Interviewer: The target is a response regulator transcription factor from Pseudomonadota: LLRPHAAAPRRVPAPSAPLLSERERDVLRWISLGASNKVVAQKLAISPSTVRTHVENAFRKLESSTRAAATLKATQLGLL

The starting antibody Fv, each chain numbered sequentially, is: VH: QVQLVQSGAELKKPGSSVKVSCKASGYTFTEYYMNWVKQAPGQGLEWIGRIFPYDGNTHYNQDFKDKATLTVDKSTNTAYMELSSLRSEDTAVYYCARWTVTKRDDWGQGTLVTVSS VL: DIQMTQSPSTLSASVGDRVTITCKASENIIDDLSWYQQKPGKAPKLLIYGASSLQTGVPSRFSGSGSGTDFTLTISSLQPDDFATYYCGQTYSYPLTFGQGTKVEVK

Structure prediction before any mutation:
């Protein structure tokens, strides 16, 4: 995906911004839309174990323990 | 039942472009990703990318990001893949596919694109 | 990118043989591995998903095993309908990638 005007959509300084994988962002985007892990697995056609792994990794990287906190943090950092 | 019907074979000259269609029926088109896969003659499978028809969100294989453009027309339940600046290496069968997590995958019948002088 | 390496590339076998095909991922993909069968002129057909789950309608002579990086497809007793090319594929991370294929042909 290339968007010429999306160069700096994330104004968060690099040292504080977590480096989420494309899959972790993908999973968080579905979570932010209210999807359960089961629904995320169905939508992305990945195993439930894979969803859990990406969720856990994303939450750890965002230093968040709840879906609401992770969603808020990711939105504030421009990661969604 | 679920069907993915692709447009017919194409014979193209180098430097031109082609737009392959994939018409879906038998399910709610906007609720599932549509994937595109390349298979060059005698070769294996190569994922091009996927698009979510509801909002047009795409993920591309970096090898194809300057070659392929994925779009949808929700009013006709049709996914499209456009290949630009065709070269002989683009000669292949191209598949659209809907993949689900547990019990089903659905593939189009494939579209042969041949690029020759 | 996660590379998927199948072995062997080609396998000659007879009806009734036990056939084993391996797939190695360059990174841990947990169990997010599928196996596909493809016959000439046809689209691929899903056989196994989640490393070991048999797709509906697939004969029980097909089985999958493994997790992490090393995966195996087994056909317990090869049938005439099983001569085909087999691919593994991972959906753990983008880009989605496939093994190079294993052609199972009549001896």

Designer: All structures and outcomes here are computed, and none comes from a binding measurement.

Interviewer: What happens with N to S at VH position 57 and Y to K at VL position 92?

Designer: That design scores below the start, our baseline. VL Y92 lies against target T50 and H54, and its backbone hydrogen-bonds to R23 and H54. Lysine only grazes them, so the lost ring probably matters. VH position 57 stays marginal to target R29.

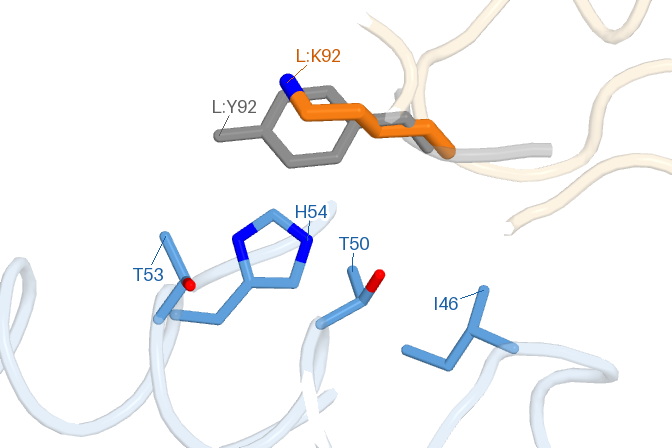
Y to K at VL position 92, with the old side chain gray, the new orange, and target I46, T50, T53 and H54 blue. Here and below, any dashes link polar atoms that lie close in one sampled model; the text counts only contacts that most of the models share.

Interviewer: Next, VH takes E to P at position 31 and Y to N at 33, while VL takes T to R at 91 and Y to T at 92.

Designer: It scores far below the baseline, with no reliable placement. The original residues all form hydrogen bonds, to target K43, W30, R23 or H54, so no single substitution can be blamed.

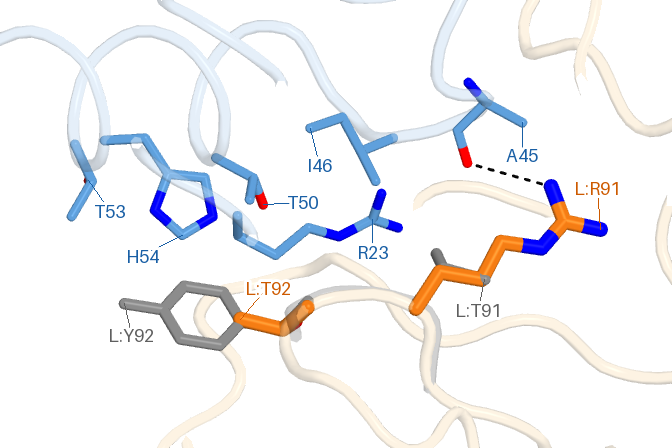
VL Y to T at position 92 and T to R at 91, near target R23, T50 and H54.

Interviewer: And in VH, W to L at position 99 with V to Y at 101?

Designer: These are expected to enhance affinity, giving a new baseline. Like valine, VH Y101 contacts target A45 and I46, but it also reaches S47 and P48 and makes a backbone-to-backbone hydrogen bond with Q42. The larger ring plausibly covers this loop better. VH position 99 stays peripheral.

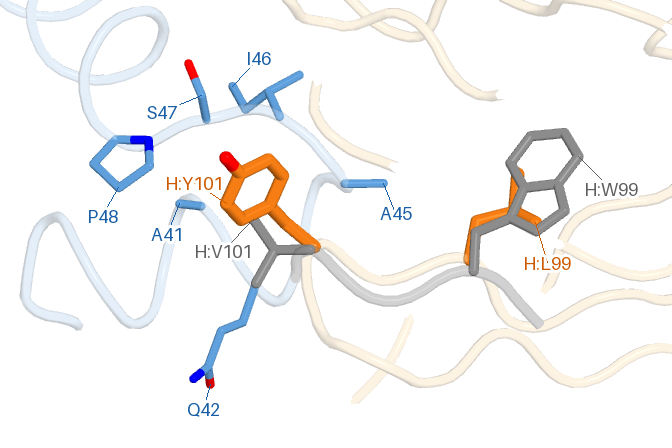
VH V to Y at position 101 and W to L at 99, beside target Q42 and A45 through P48.

Interviewer: What about T to G at VH position 102 and I to L at VL position 30?

Designer: The pair scores above the baseline and is carried forward. Glycine gives up threonine's contact with target Q42, which VH K103 takes over. VL L30 touches target T50, as isoleucine does. Glycine may let the loop settle, but the contacts offer no clear explanation.

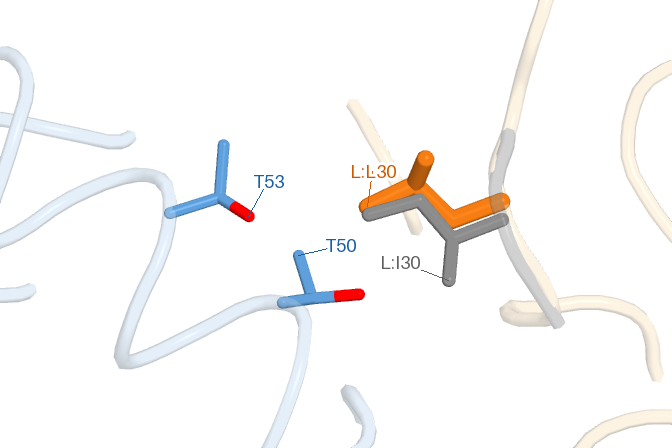
VL I to L at position 30, near target T50 and T53.

Interviewer: Now VH has Y to S at position 32 and Y to N at 101, and VL has D to Y at 32 and T to Q at 91.

Designer: A large reduction in affinity is expected, and the binding mode is uncertain. The design removes rings from target K43 and the A45 loop, and puts a bulky tyrosine where VL D32 hydrogen-bonds to target S47 and T50. Any of these could contribute.

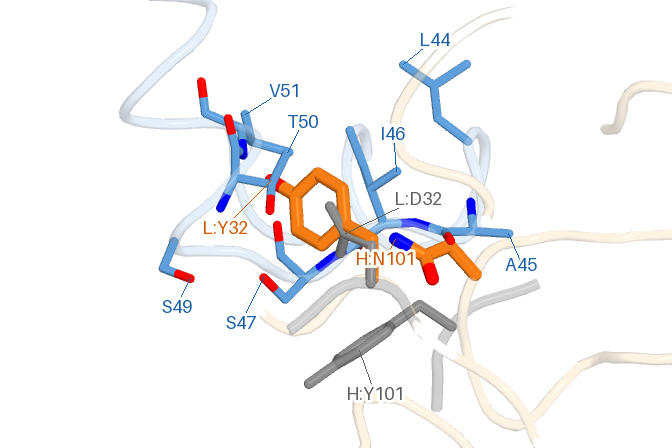
VL D to Y at position 32 and VH Y to N at 101, overlaid on the baseline pose near target I46, S47 and T50.

Interviewer: Suppose VH takes Y to W at position 33 and T to I at 100, and VL takes L to R at 30 and Y to F at 94.

Designer: That scores far below the baseline. VL F94 lacks the hydroxyl and loses tyrosine's hydrogen bonds to target R23 and D26, while VH W33 loses those to D26 and W30. New contacts, VL R30 with target T53 and VH I100 with Q42, apparently cannot compensate.

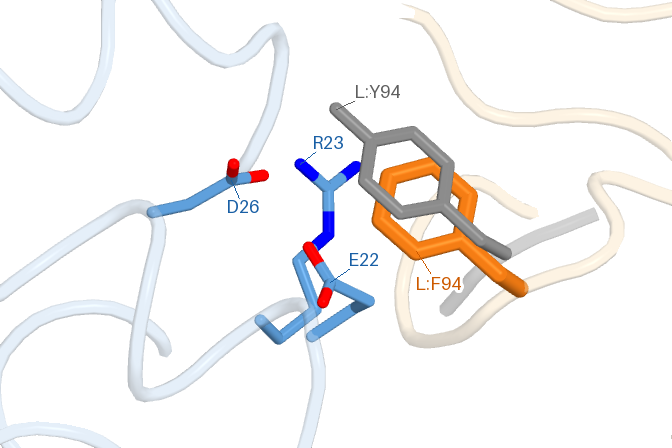
VL Y to F at position 94, beside target E22, R23 and D26.

Interviewer: How about VH Y to L at position 54, Y to V at 101 and G to S at 102, plus VL L to A at 96?

Designer: Together they are expected to reduce affinity sharply. VH V101 contacts target A41, A45 and I46 but loses S47, P48 and the Q42 backbone bond. VH position 54 also lets go of target L33. The other substitutions involve only faint contacts.

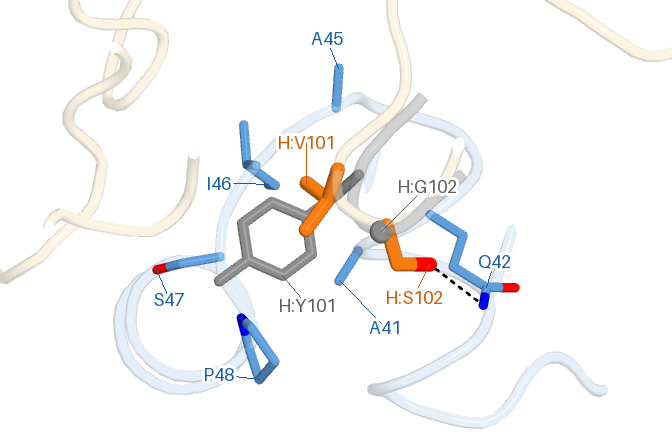
VH Y to V at position 101 and G to S at 102, near target A41, Q42 and A45 through P48.

Interviewer: And VH F to Y at position 52 with L to P at 99?

Designer: The result scores far below the baseline. VH Y52 keeps target R29 and W30 but loses L33, and VH position 99 remains marginal. That hardly explains the drop; proline may distort the CDR-H3 backbone.

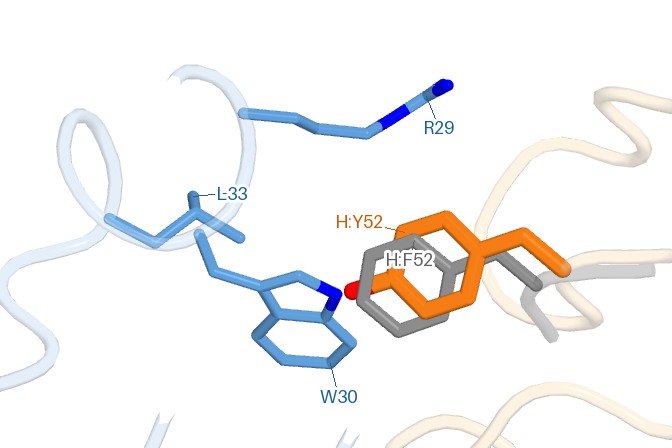
VH F to Y at position 52, beside target R29, W30 and L33.

Interviewer: What of Y to Q at VH position 32 and Y to L at VL position 92?

Designer: Affinity is expected to fall steeply, with no dependable docking. In the baseline, VH Y32 hydrogen-bonds to target Q42 and rests against K43, while VL Y92 covers T50 and H54. Either site may need a broad ring.

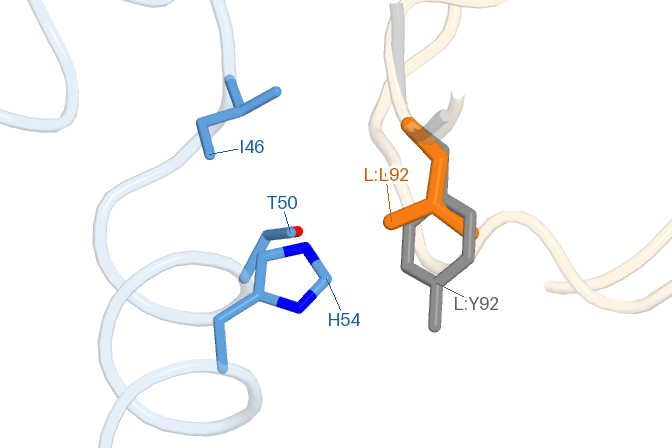
VL Y to L at position 92, overlaid on the baseline pose near target I46, T50 and H54.

Interviewer: Then Y to K at VH position 32, with T to D at VL position 91?

Designer: This scores far below the baseline. VL D91 gains a salt bridge to target R23 but loses threonine's hydrogen bond to the A45 backbone. VH K32 drops away from target Q42 and K43, perhaps repelled by the latter's positive charge.

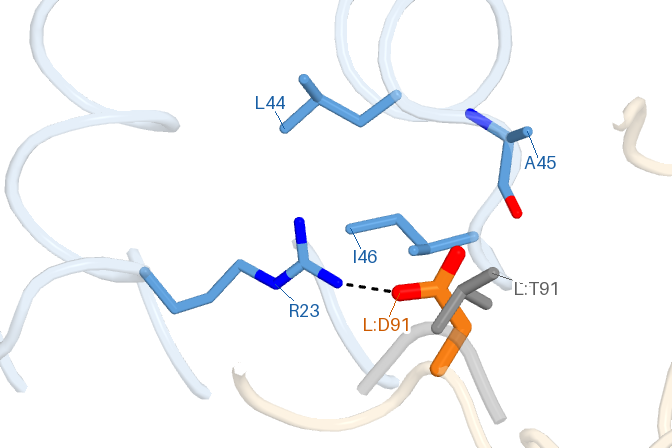
VL T to D at position 91, among target R23, L44, A45 and I46.

Interviewer: Consider Y to A at VH position 54 and S to D at VL position 93.

Designer: It scores about level with the baseline, which stays. Alanine abandons target L33, suggesting that contact is dispensable. VL D93, like serine, only brushes target R23.

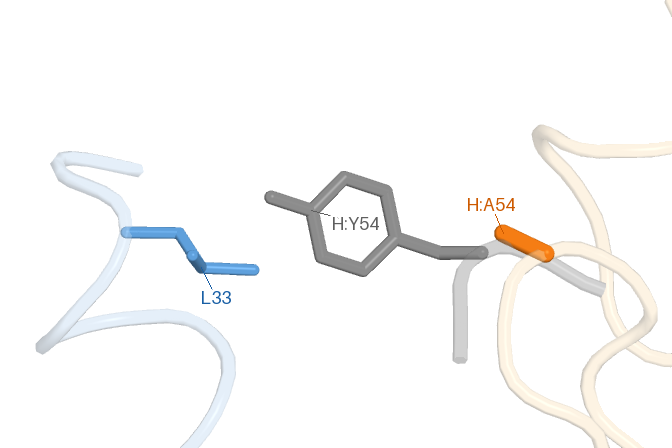
VH Y to A at position 54, near target L33.

Interviewer: Next is VH F to L at position 52, with VL Q to E at 55, T to N at 91 and S to D at 93.

Designer: The combination is expected to enhance affinity and becomes the baseline. VH L52 keeps target W30 while releasing R29 and L33. VL N91 preserves threonine's hydrogen bonds to target R23 and A45, and VL L30 shifts from T50 to S49. VL E55 makes no lasting contact, and VL D93 stays peripheral. The source of the gain is unclear.

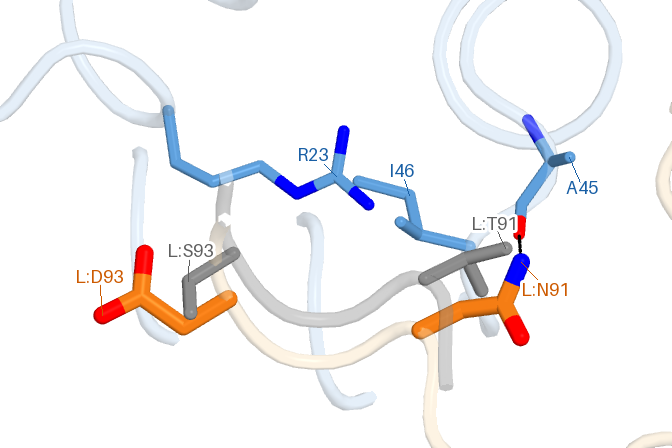
VL T to N at position 91 and S to D at 93, near target R23, A45 and I46.

Interviewer: What about VH E to Q at position 31 and H to N at 59?

Designer: That scores far below the baseline. VH Q31 keeps its backbone bond to target K43, but VH N59 largely loses histidine's contact with E22. The binder shifts, and VH L52 leaves target W30. Removing a negative charge near K43 may also hurt.

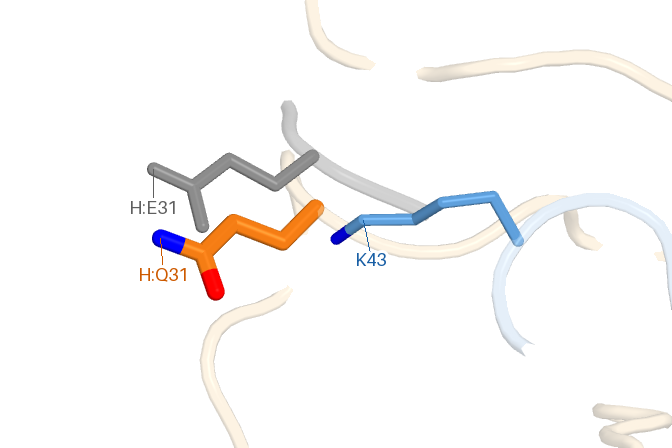
VH E to Q at position 31, beside target K43.

Interviewer: And Y to V at VH position 101 with D to S at VL position 93?

Designer: Affinity is expected to drop greatly. Valine again loses target S47, P48 and the Q42 backbone bond. VL position 93 only skims target R23 either way, so the missing tyrosine is the likelier cause.

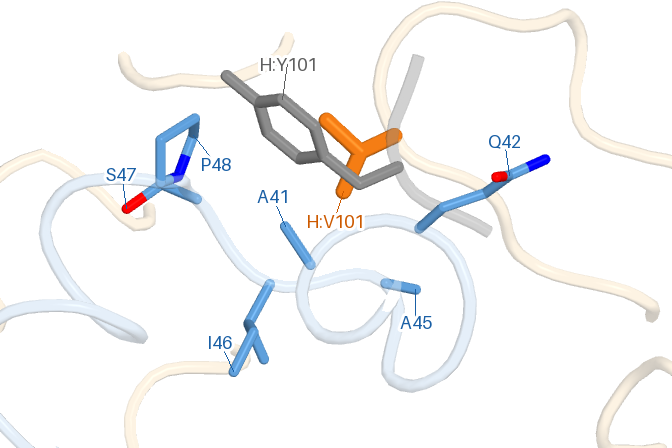
VH Y to V at position 101, beside target A41, Q42 and A45 through P48.

Interviewer: Suppose those come with VH L to F at position 99 and VL N to T at 91.

Designer: This too scores far below the baseline. VH V101 now holds only target A45, and VH F99 adds no firm contact. VL T91 keeps asparagine's hydrogen bonds and leans on A45, without rescuing the design.

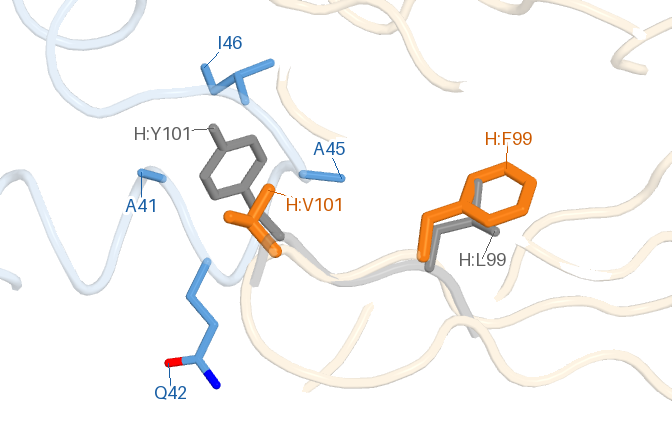
VH Y to V at position 101 and L to F at 99, with the baseline overlaid on the new pose near target Q42, A45 and I46.

Interviewer: Now VH E to I at position 31, T to L at 100 and Y to V at 101, plus VL N to T at 91?

Designer: It falls far below the baseline, and no trustworthy pose emerges. It removes the ring covering target A45 through P48 and the acidic side chain near K43, but their effects cannot be separated.

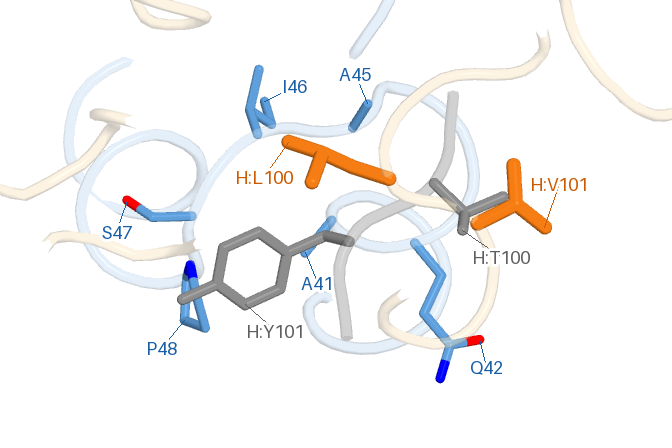
VH Y to V at position 101 and T to L at 100, overlaid on the baseline pose near target Q42 and A45 through P48.

Interviewer: How does Y to D at VH position 101 fare with N to T at VL position 91?

Designer: It is expected to reduce affinity. VH D101 touches target Q42 but leaves A45 through P48, a largely nonpolar stretch that probably suits a ring better than a charge. VL T91 retains its hydrogen bonds.

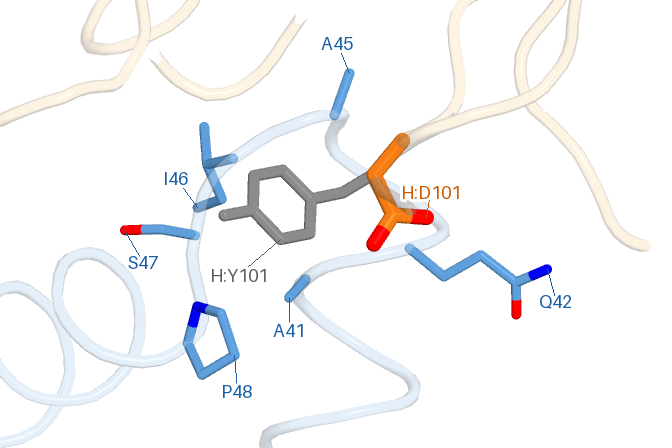
VH Y to D at position 101, near target Q42 and A45 through P48.

Interviewer: And L to A at VH position 52 with Y to Q at VL position 94?

Designer: That scores far below the baseline, without a credible placement. Alanine is probably too short to replace leucine against target W30, and glutamine may not reproduce VL Y94's fit against E22, R23 and D26.

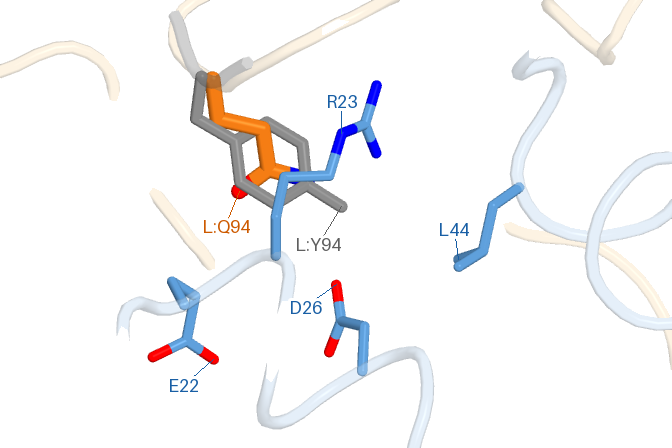
VL Y to Q at position 94, overlaid on the baseline pose near target E22, R23 and D26.

Interviewer: Which design is best overall?

Designer: The one carrying VH L52, L99, Y101 and G102 with VL L30, E55, N91 and D93. It scores far above the start, with a confidently predicted interface: VH: QVQLVQSGAELKKPGSSVKVSCKASGYTFTEYYMNWVKQAPGQGLEWIGRILPYDGNTHYNQDFKDKATLTVDKSTNTAYMELSSLRSEDTAVYYCARLTYGKRDDWGQGTLVTVSS VL: DIQMTQSPSTLSASVGDRVTITCKASENILDDLSWYQQKPGKAPKLLIYGASSLETGVPSRFSGSGSGTDFTLTISSLQPDDFATYYCGQNYDYPLTFGQGTKVEVK

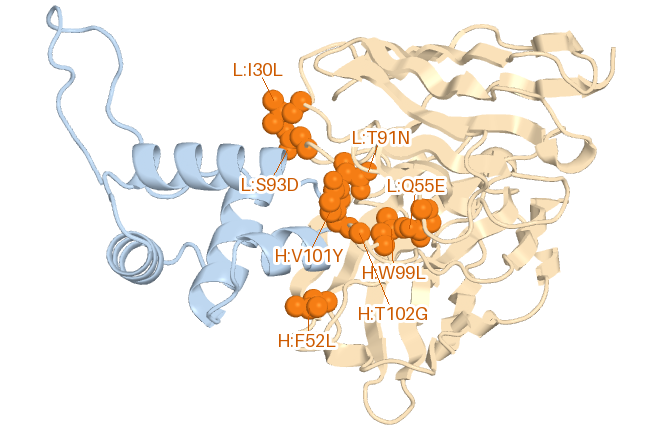
The final complex, with the target pale blue, the binder pale orange and side chains differing from the start as orange spheres.

Interviewer: What does this target want from a binder?

Designer: The predictions favor tyrosines: VH Y101 across target A45 through P48, VL Y92 against T50 and H54, VL Y94 hydrogen-bonding to R23 and D26, and VH Y32 and Y33 around K43 and W30. They also favor a hydrophobic residue such as leucine at VH position 52 against target W30, asparagine or threonine at VL position 91 near R23 and A45, and keeping VL D31 and D32 to hydrogen-bond with target S47 and T50.

Avoid shrinking those rings, putting charges in their place or dropping the VL Y94 hydroxyl, and be wary of proline at VH position 99 or replacing VH E31 and H59. Because substitutions come in groups, each individual preference remains an inference.